Engineer: The target is a CUB domain-containing protein from an Akkermansiaceae bacterium: MKKLIIAPLVFISMALSAQAQDPVKAGDDAYSMGVYYSARGFNMLPAIDGVDGRGAKVEFLIPVTAGIDYVFLAGRDEYVQDLDIYIYDESGALLIKDRRSSARAGTRFRASYTGSVKVILHIAQANGLGAWSVIVGRRGGGASVEVAKPGDPIPAKPETPAAGN

The starting nanobody, numbered sequentially, is: EVQLVESGGGLVQPGGSLRLSCVGSGRISRTMYTGWYRQAPGQEPEFLARILYFGDTNYADSVKGRFTISRDLAKSTVYLQMDYLKPEDTAVYYCNAKLLVRSKDAWGQGTQVTVSS

The two are predicted to dock like this:
């Protein structure tokens, strides 16, 4: 029995088991940042999760209301080593970037207009695939929606829906 | 991806009420908005109502005070309660959503609402 055959199989098996993404850890990482803001009156929405590798840019379109404070918090597992956050207005102008050399990313901003912002989560550094988790929150706007109309994201006029949907 | 299925359409008398449901196969909590359009024969689609990511709502002027949008995130369902229905509300009603991530639109197949004596 040749050791070379055993060594390649063992290496492949160990490599596969070592690359298990941990979405729970990513979620807990985001939640640990969120506790600070929740204690300060931010209403935090359920996490949005994903798995991506180095160089991925995940785009989020977030509706905003003028005068309201928002937080965008991104946690990760041990395979994601560097996350960056970029926030752009509707014209494509950069409003905020969070380019820390840390694995965690979080930013707070006050919306100066009603509409939407584009948020890019950039996985700047990762070892293979890693899990990320995003929590978005706002302060103001209330828990009871007695419907003030925040300024609209402009509704897309639908194409006439095809019969097949 | 989110697939949307409408239900609850039918025939109703003027002044009556109807509740439409839109069930998403994906999580409706992951949409920038989910809402309703309608299209009568020979006309362009008309926006009616939507509910945004944080729960805010918008209504077209033509339906304010008569229609109410709501959602149940646990059931991945958005509702349109329609009250004081008029013959001019007769149309095919479509559920629509814009995804929060990668900002794609999804549409349901439509459900017929007919308001007549």
């Amino acid at each position: 029995m040749k050791k070379l055959i055993i060594a390649p199989l063992v290496f492949i098996s160990m490599a596969l088991s070592a690359q298990a993404q941990d979405p729970v850890k990513a979620g807990d990482d985001a939640y640990s940042m969120g506790v600070y803001y929740s204690a300060r009156g931010f209403n935090m929405l359920p996490a949005i999760d994903g798995v991506d590798g180095r160089g991925a840019k995940v785009e989020f379109l977030i509706p905003v209301t003028a005068g309201i404070d928002y937080v965008f918090l991104a946690g990760r597992d041990e395979y994601v080593q560097d996350l960056d956050i970029y926030i752009y207005d509707e014209s494509g102008a950069l409003l905020i970037k969070d380019r820390r050399s840390s694995a965690r990313a979080g930013t707070r901003f006050r919306a100066s207009y009603t509409g939407s912002v584009k948020v890019i989560l950039h996985i700047a550094q990762a070892n293979g695939l890693g899990a990320w988790s995003v929590i978005v929150g706002r302060r103001g706007g209330g828990a009871s929606v007695e419907v003030a109309k925040p300024g609209d994201p402009i509704p897309a006029k639908p194409e006439t829906p095809a019969a097949g949907n | 991806e989110v697939q949307l299925v409408e239900s609850g359409g039918g025939l109703v008398q003027p002044g009556g009420s109807l509740r439409l449901s839109c069930v998403g196969s994906g999580r409706i909590s992951r949409t920038m908005y989910t809402g309703w359009y309608r299209q009568a024969p020979g006309q362009e689609p008309e926006f009616l109502a939507r509910i945004l990511y944080f729960g805010d709502t918008n209504y077209a002027d033509s339906v304010k005070g008569r229609f109410t949008i709501s959602r149940d995130l646990a059931k991945s369902t958005v509702y349109l309660q329609m009250d004081y229905l008029k013959p001019e509300d007769t149309a095919v009603y479509y559920c629509n959503a814009k995804l929060l991530v990668r900002s794609k639109d999804a549409w349901g197949q439509g459900t017929q609402v007919t308001v007549s004596s």

Analyst: All structures and binding outcomes here are computed, not measured.

Engineer: Is complex formation favoured by giving the binder phenylalanine in place of Tyr59 and valine in place of Leu100?

Analyst: Favoured, in the prediction, so this becomes the baseline. Val100 keeps the backbone hydrogen bond to target Leu61 and trades target Ile62 for Ile48 and Phe60, while binder Tyr53 picks up Ile62. Phe59 makes no lasting contact. The shorter valine may fit this hydrophobic patch better, though neither substitution is tested alone.

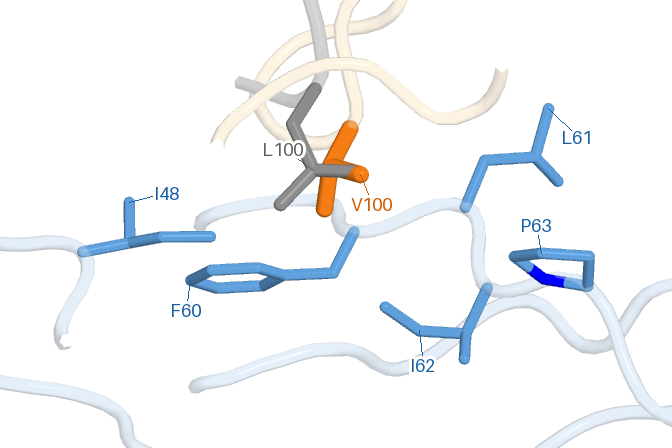
Valine (orange) in place of Leu100 (gray), with target Ile48, Phe60, Leu61 and Ile62 (blue). Throughout, dashed lines are the polar contacts of just the one model drawn; the description keeps to bonds found in a majority of the models.

Engineer: How does it bind with leucine in place of Phe54 and tyrosine in place of Arg102?

Analyst: Far more weakly, by prediction, with no reliable placement. Phe54 lay against target Leu45, Tyr70 and Val136 through Arg138, and Arg102 formed a salt bridge with target Asp52. Losing either ring or charge could be responsible.

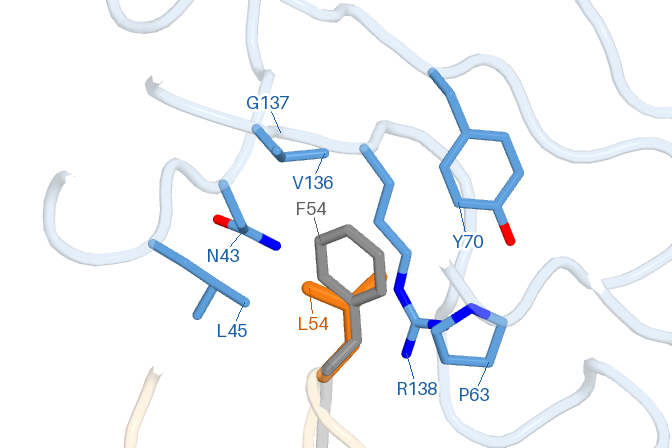
Leucine in place of Phe54, overlaid on the baseline pose near target Leu45, Tyr70 and Val136.

Engineer: What do tyrosine in place of Asp56 and glutamate in place of Asn58 do to affinity?

Analyst: They lower predicted affinity sharply, leaving the pose uncertain. Asn58 rested on target Lys149, and Asp56 paired with target Arg138, a salt bridge that neutral tyrosine cannot make.

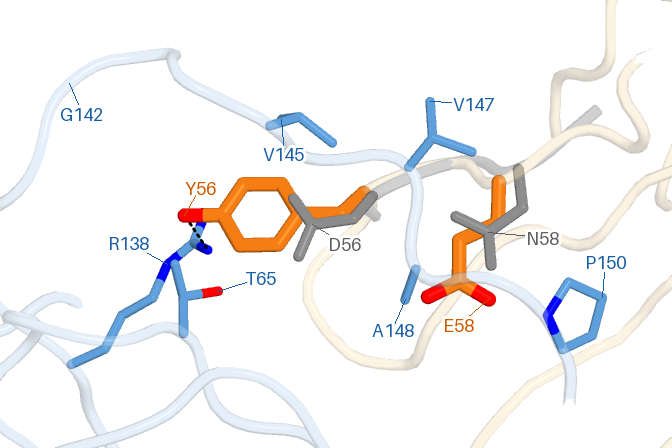
Tyrosine and glutamate in place of Asp56 and Asn58, with target Thr65, Arg138 and Val147.

Engineer: Do alanine in place of Met32 and leucine in place of Asn58 tighten or loosen the modelled complex?

Analyst: They tighten it, and both join the baseline. Like their predecessors, Ala32 touches target Leu61 and Pro63, and Leu58 touches target Lys149. Binder Asp56 gains a hydrogen bond to target Thr65 and binder Lys98 reaches Leu61, although binder Arg30 loses its salt bridge to target Asp49. Perhaps the smaller alanine lets the loops settle, or leucine suits the lysine's hydrocarbon stem.

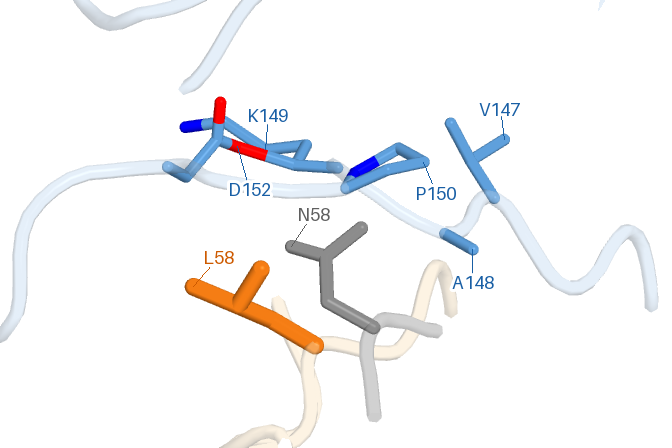
Leucine in place of Asn58, with target Val147, Lys149 and Asp152.

Engineer: Would phenylalanine in place of Ala32 and methionine in place of Val101 be preferred?

Analyst: No, the baseline is predicted to bind far better. Phe32 adds target Ile62 and Ser116, and Met101 retains target Ile48, Phe60 and Trp132. However, binder Val100 leaves Ile48 and Phe60, and the bond to target Thr65 disappears. The extra bulk may displace neighbouring contacts.

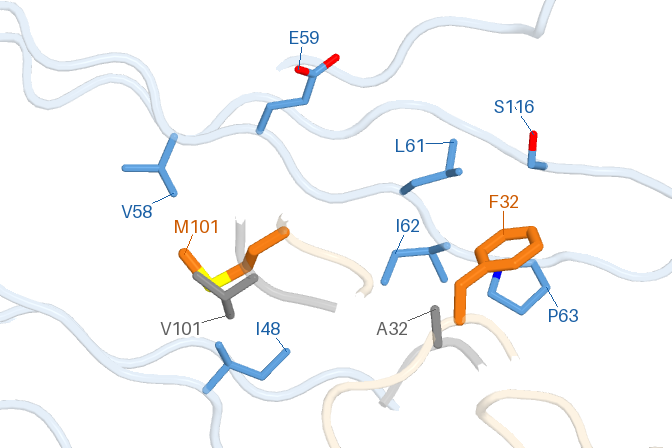
Methionine and phenylalanine in place of Val101 and Ala32, with target Ile48, Leu61 and Ser116.

Engineer: Do tryptophan in place of Gly55 and alanine in place of Asp56 favour binding?

Analyst: They strongly disfavour it in the model, and no dependable pose emerges. Gly55 only grazed target Ala143, whereas Asp56 engaged target Thr65, Arg138 and Val147. Alanine cannot supply the polar bonds, and tryptophan may strain the loop.

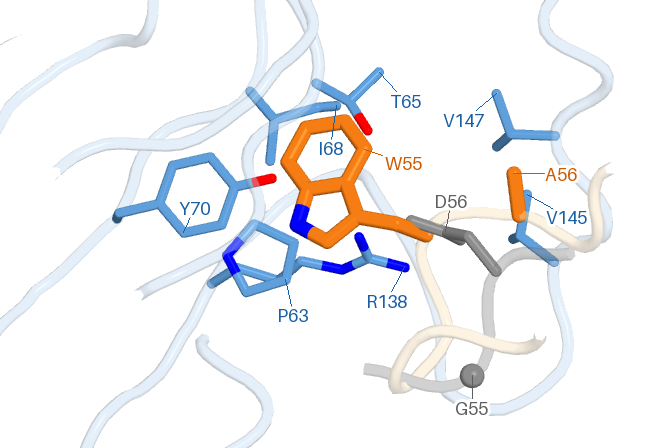
Tryptophan and alanine in place of Gly55 and Asp56, overlaid on the baseline pose near target Thr65 and Arg138.

Engineer: Is complex formation favoured by glutamine in place of Phe54 and methionine in place of Lys98?

Analyst: Heavily disfavoured, the prediction says, with the arrangement unresolved. Polar glutamine probably suits Phe54's largely hydrophobic site poorly, though altering Lys98's contact with target Leu61 may contribute.

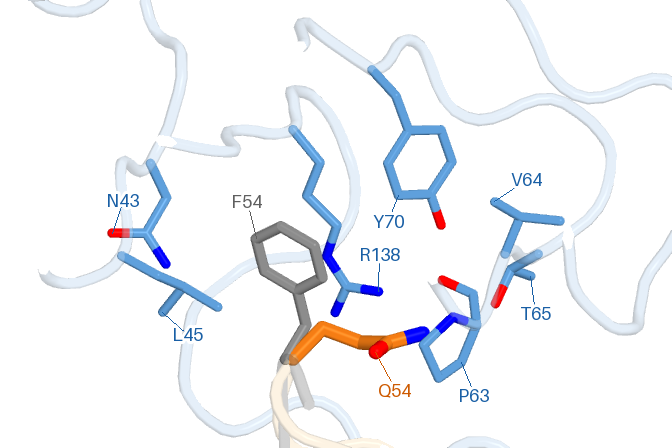
Glutamine in place of Phe54, overlaid on the baseline pose near target Leu45, Tyr70 and Arg138.

Engineer: Describe binding with proline in place of Ala32 and leucine in place of Asp56.

Analyst: It is expected to be much weaker, and the new contacts are uncertain. Leucine resembles aspartate in shape but offers target Arg138 no charge. Proline may also distort the binder's backbone beside target Leu61 and Pro63.

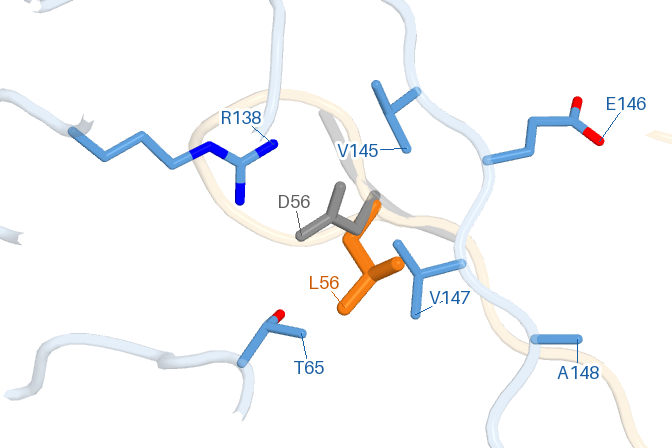
Leucine in place of Asp56, overlaid on the baseline pose near target Thr65, Arg138 and Val147.

Engineer: What happens to affinity with asparagine in place of Thr34 and isoleucine in place of Tyr53?

Analyst: Computed affinity falls. Position 34 has no stable contact either way. Ile53 keeps target Leu45 and Pro63 but loses Ile62 and Val136, suggesting it lacks the ring's reach. The bond to target Thr65 also goes, as does binder Val101's contact with target Ile48.

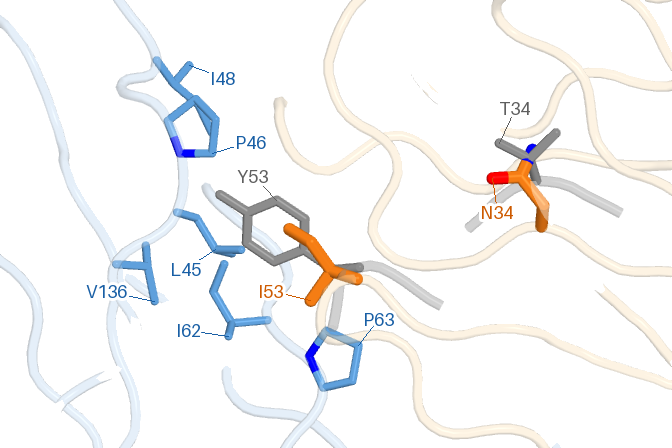
Isoleucine and asparagine in place of Tyr53 and Thr34, with target Leu45, Ile62, Pro63 and Val136.

Engineer: Do tyrosine in place of Leu52 and glutamate in place of Asp56 tighten or loosen the modelled complex?

Analyst: They loosen it. Tyr52 still meets target Pro63, and Glu56 retains target Thr65, Arg138 and Val147, so the contacts don't explain this round.

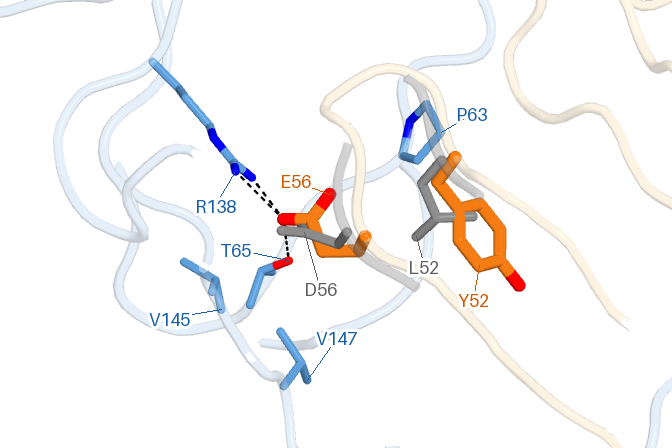
Glutamate and tyrosine in place of Asp56 and Leu52, with target Pro63, Thr65 and Arg138.

Engineer: Would tyrosine in place of Phe54 and tryptophan in place of Leu58 be preferred?

Analyst: No, predicted binding is far better for the baseline. Trp58 adds target Thr114 alongside Lys149, but Tyr54 loses target Gly137, and the bond to target Thr65 breaks. The added hydroxyl or the bulky tryptophan may shift the loop.

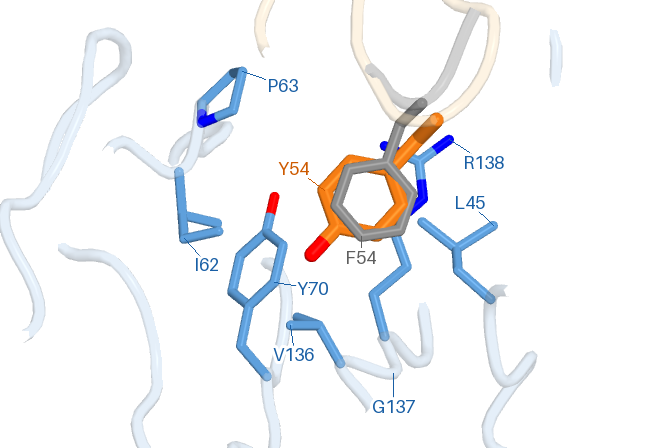
Tyrosine in place of Phe54, with target Leu45, Tyr70 and Gly137.

Engineer: Do phenylalanine in place of Leu58 and isoleucine in place of Leu99 favour binding?

Analyst: They disfavour it in the model. Phe58 leaves target Lys149 and merely brushes Ala148, while Ile99 loses a faint contact with target Leu61. The bond to target Thr65 goes too. A rigid ring may fit position 58 less well.

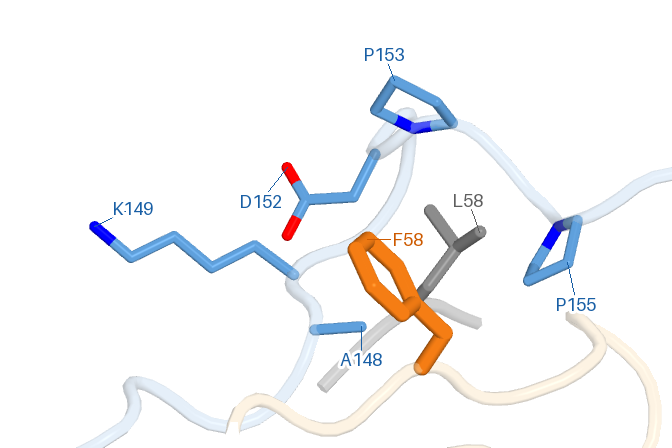
Phenylalanine in place of Leu58, with target Ala148 and Lys149.

Engineer: Is complex formation favoured by asparagine in place of Ser29 and glutamine in place of Arg102?

Analyst: Strongly disfavoured, by prediction. Gln102 keeps the backbone hydrogen bond to target Glu59 but loses the Asp52 salt bridge, so charge plausibly matters. Asn29 also gives up a glancing contact with target Pro46, and binder Asp56 and Val101 release target Thr65 and Ile48, respectively.

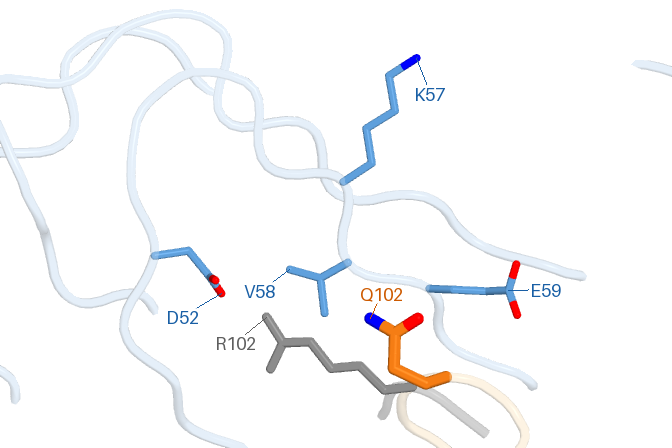
Glutamine in place of Arg102, with target Asp52 and Glu59.

Engineer: How does it bind with leucine in place of Ala32 and tryptophan in place of Tyr53?

Analyst: Much more weakly in the model, without a trustworthy pose. Ala32 and Tyr53 both sat against target Pro63, so enlarging them may crowd that spot.

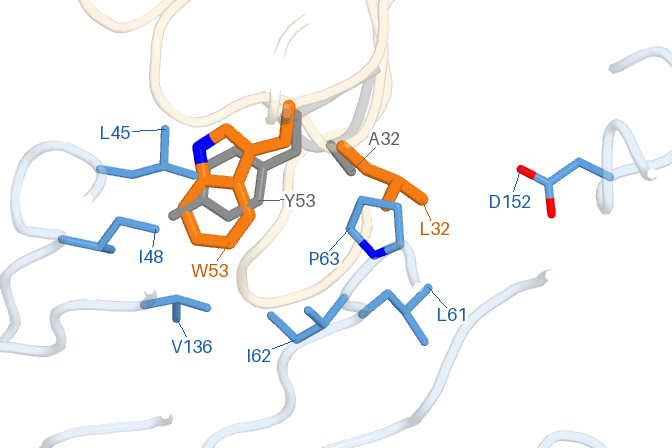
Tryptophan and leucine in place of Tyr53 and Ala32, with target Leu45, Leu61 and Pro63.

Engineer: What do alanine in place of Asp56 and leucine in place of Arg102 do to affinity?

Analyst: Predicted affinity drops steeply, and the binder's position is unclear. The likely cause is removing the charges that paired with target Arg138 and Asp52.

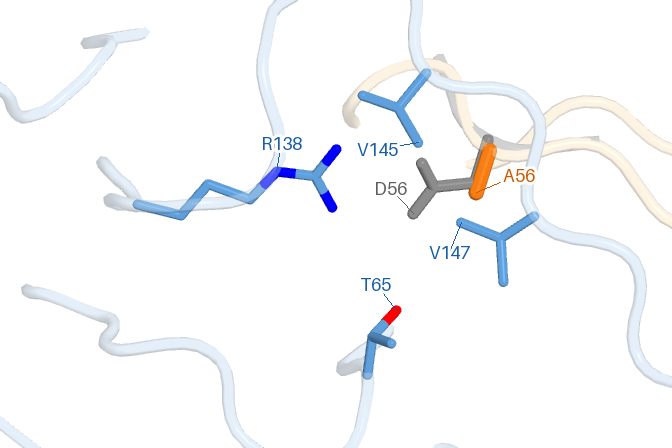
Alanine in place of Asp56, overlaid on the baseline pose near target Thr65 and Arg138.

Engineer: Do glutamine in place of Phe54 and threonine in place of Val101 tighten or loosen the modelled complex?

Analyst: They loosen it greatly, leaving no convincing pose. Both put polar groups where nonpolar ones packed, Phe54 by target Leu45 and Tyr70, and Val101 by target Ile48, Phe60 and Trp132. Burying those groups is probably costly.

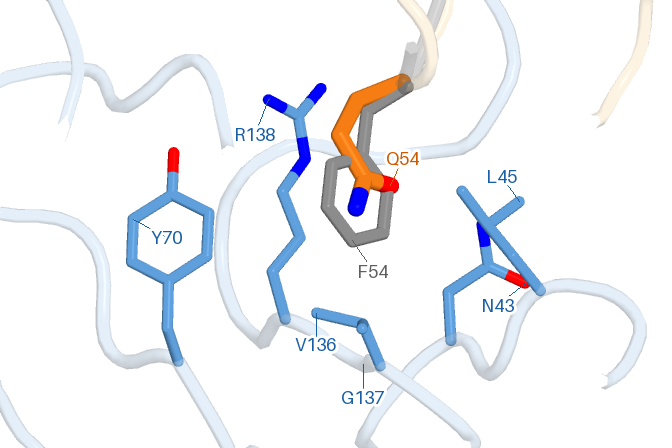
Glutamine in place of Phe54, overlaid on the baseline pose near target Leu45, Tyr70 and Val136.

Engineer: Which design is best overall?

Analyst: The one carrying Ala32, Leu58, Phe59 and Val100, predicted to bind far better than the start: EVQLVESGGGLVQPGGSLRLSCVGSGRISRTAYTGWYRQAPGQEPEFLARILYFGDTLFADSVKGRFTISRDLAKSTVYLQMDYLKPEDTAVYYCNAKLVVRSKDAWGQGTQVTVSS

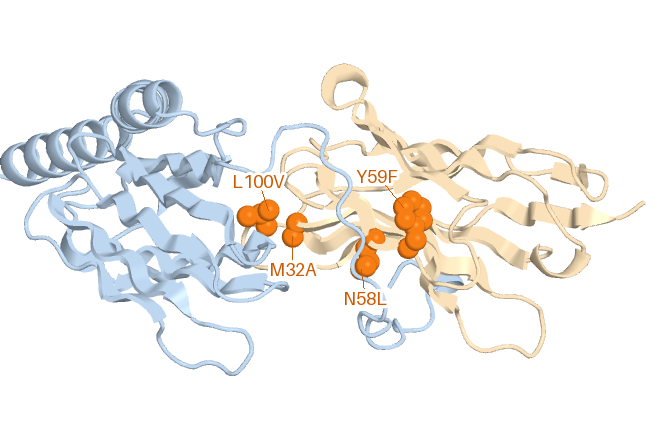
The final complex, with the target pale blue, the binder pale orange and the substituted side chains as orange spheres.

Engineer: What does this target want from a binder?

Analyst: The predictions favour two hydrophobic patches, each with a salt bridge alongside. In CDR2, Tyr53 and Phe54 cover target Leu45, Pro63, Tyr70 and Val136, while the short, acidic Asp56 engages target Arg138 and Thr65. In CDR3, compact Val100 and Val101 cover target Ile48 and Phe60, Arg102 pairs with target Asp52, and the backbone bonds to target Glu59 and Leu61. A small residue at binder position 32 and an aliphatic one at 58 accompany the best fit.

Substitutions come in pairs, so individual roles remain inferences. Still, the predictions argue against removing either charge, adding polarity at binder positions 54 or 101, resizing Tyr53, enlarging Ala32 or putting a ring at 58.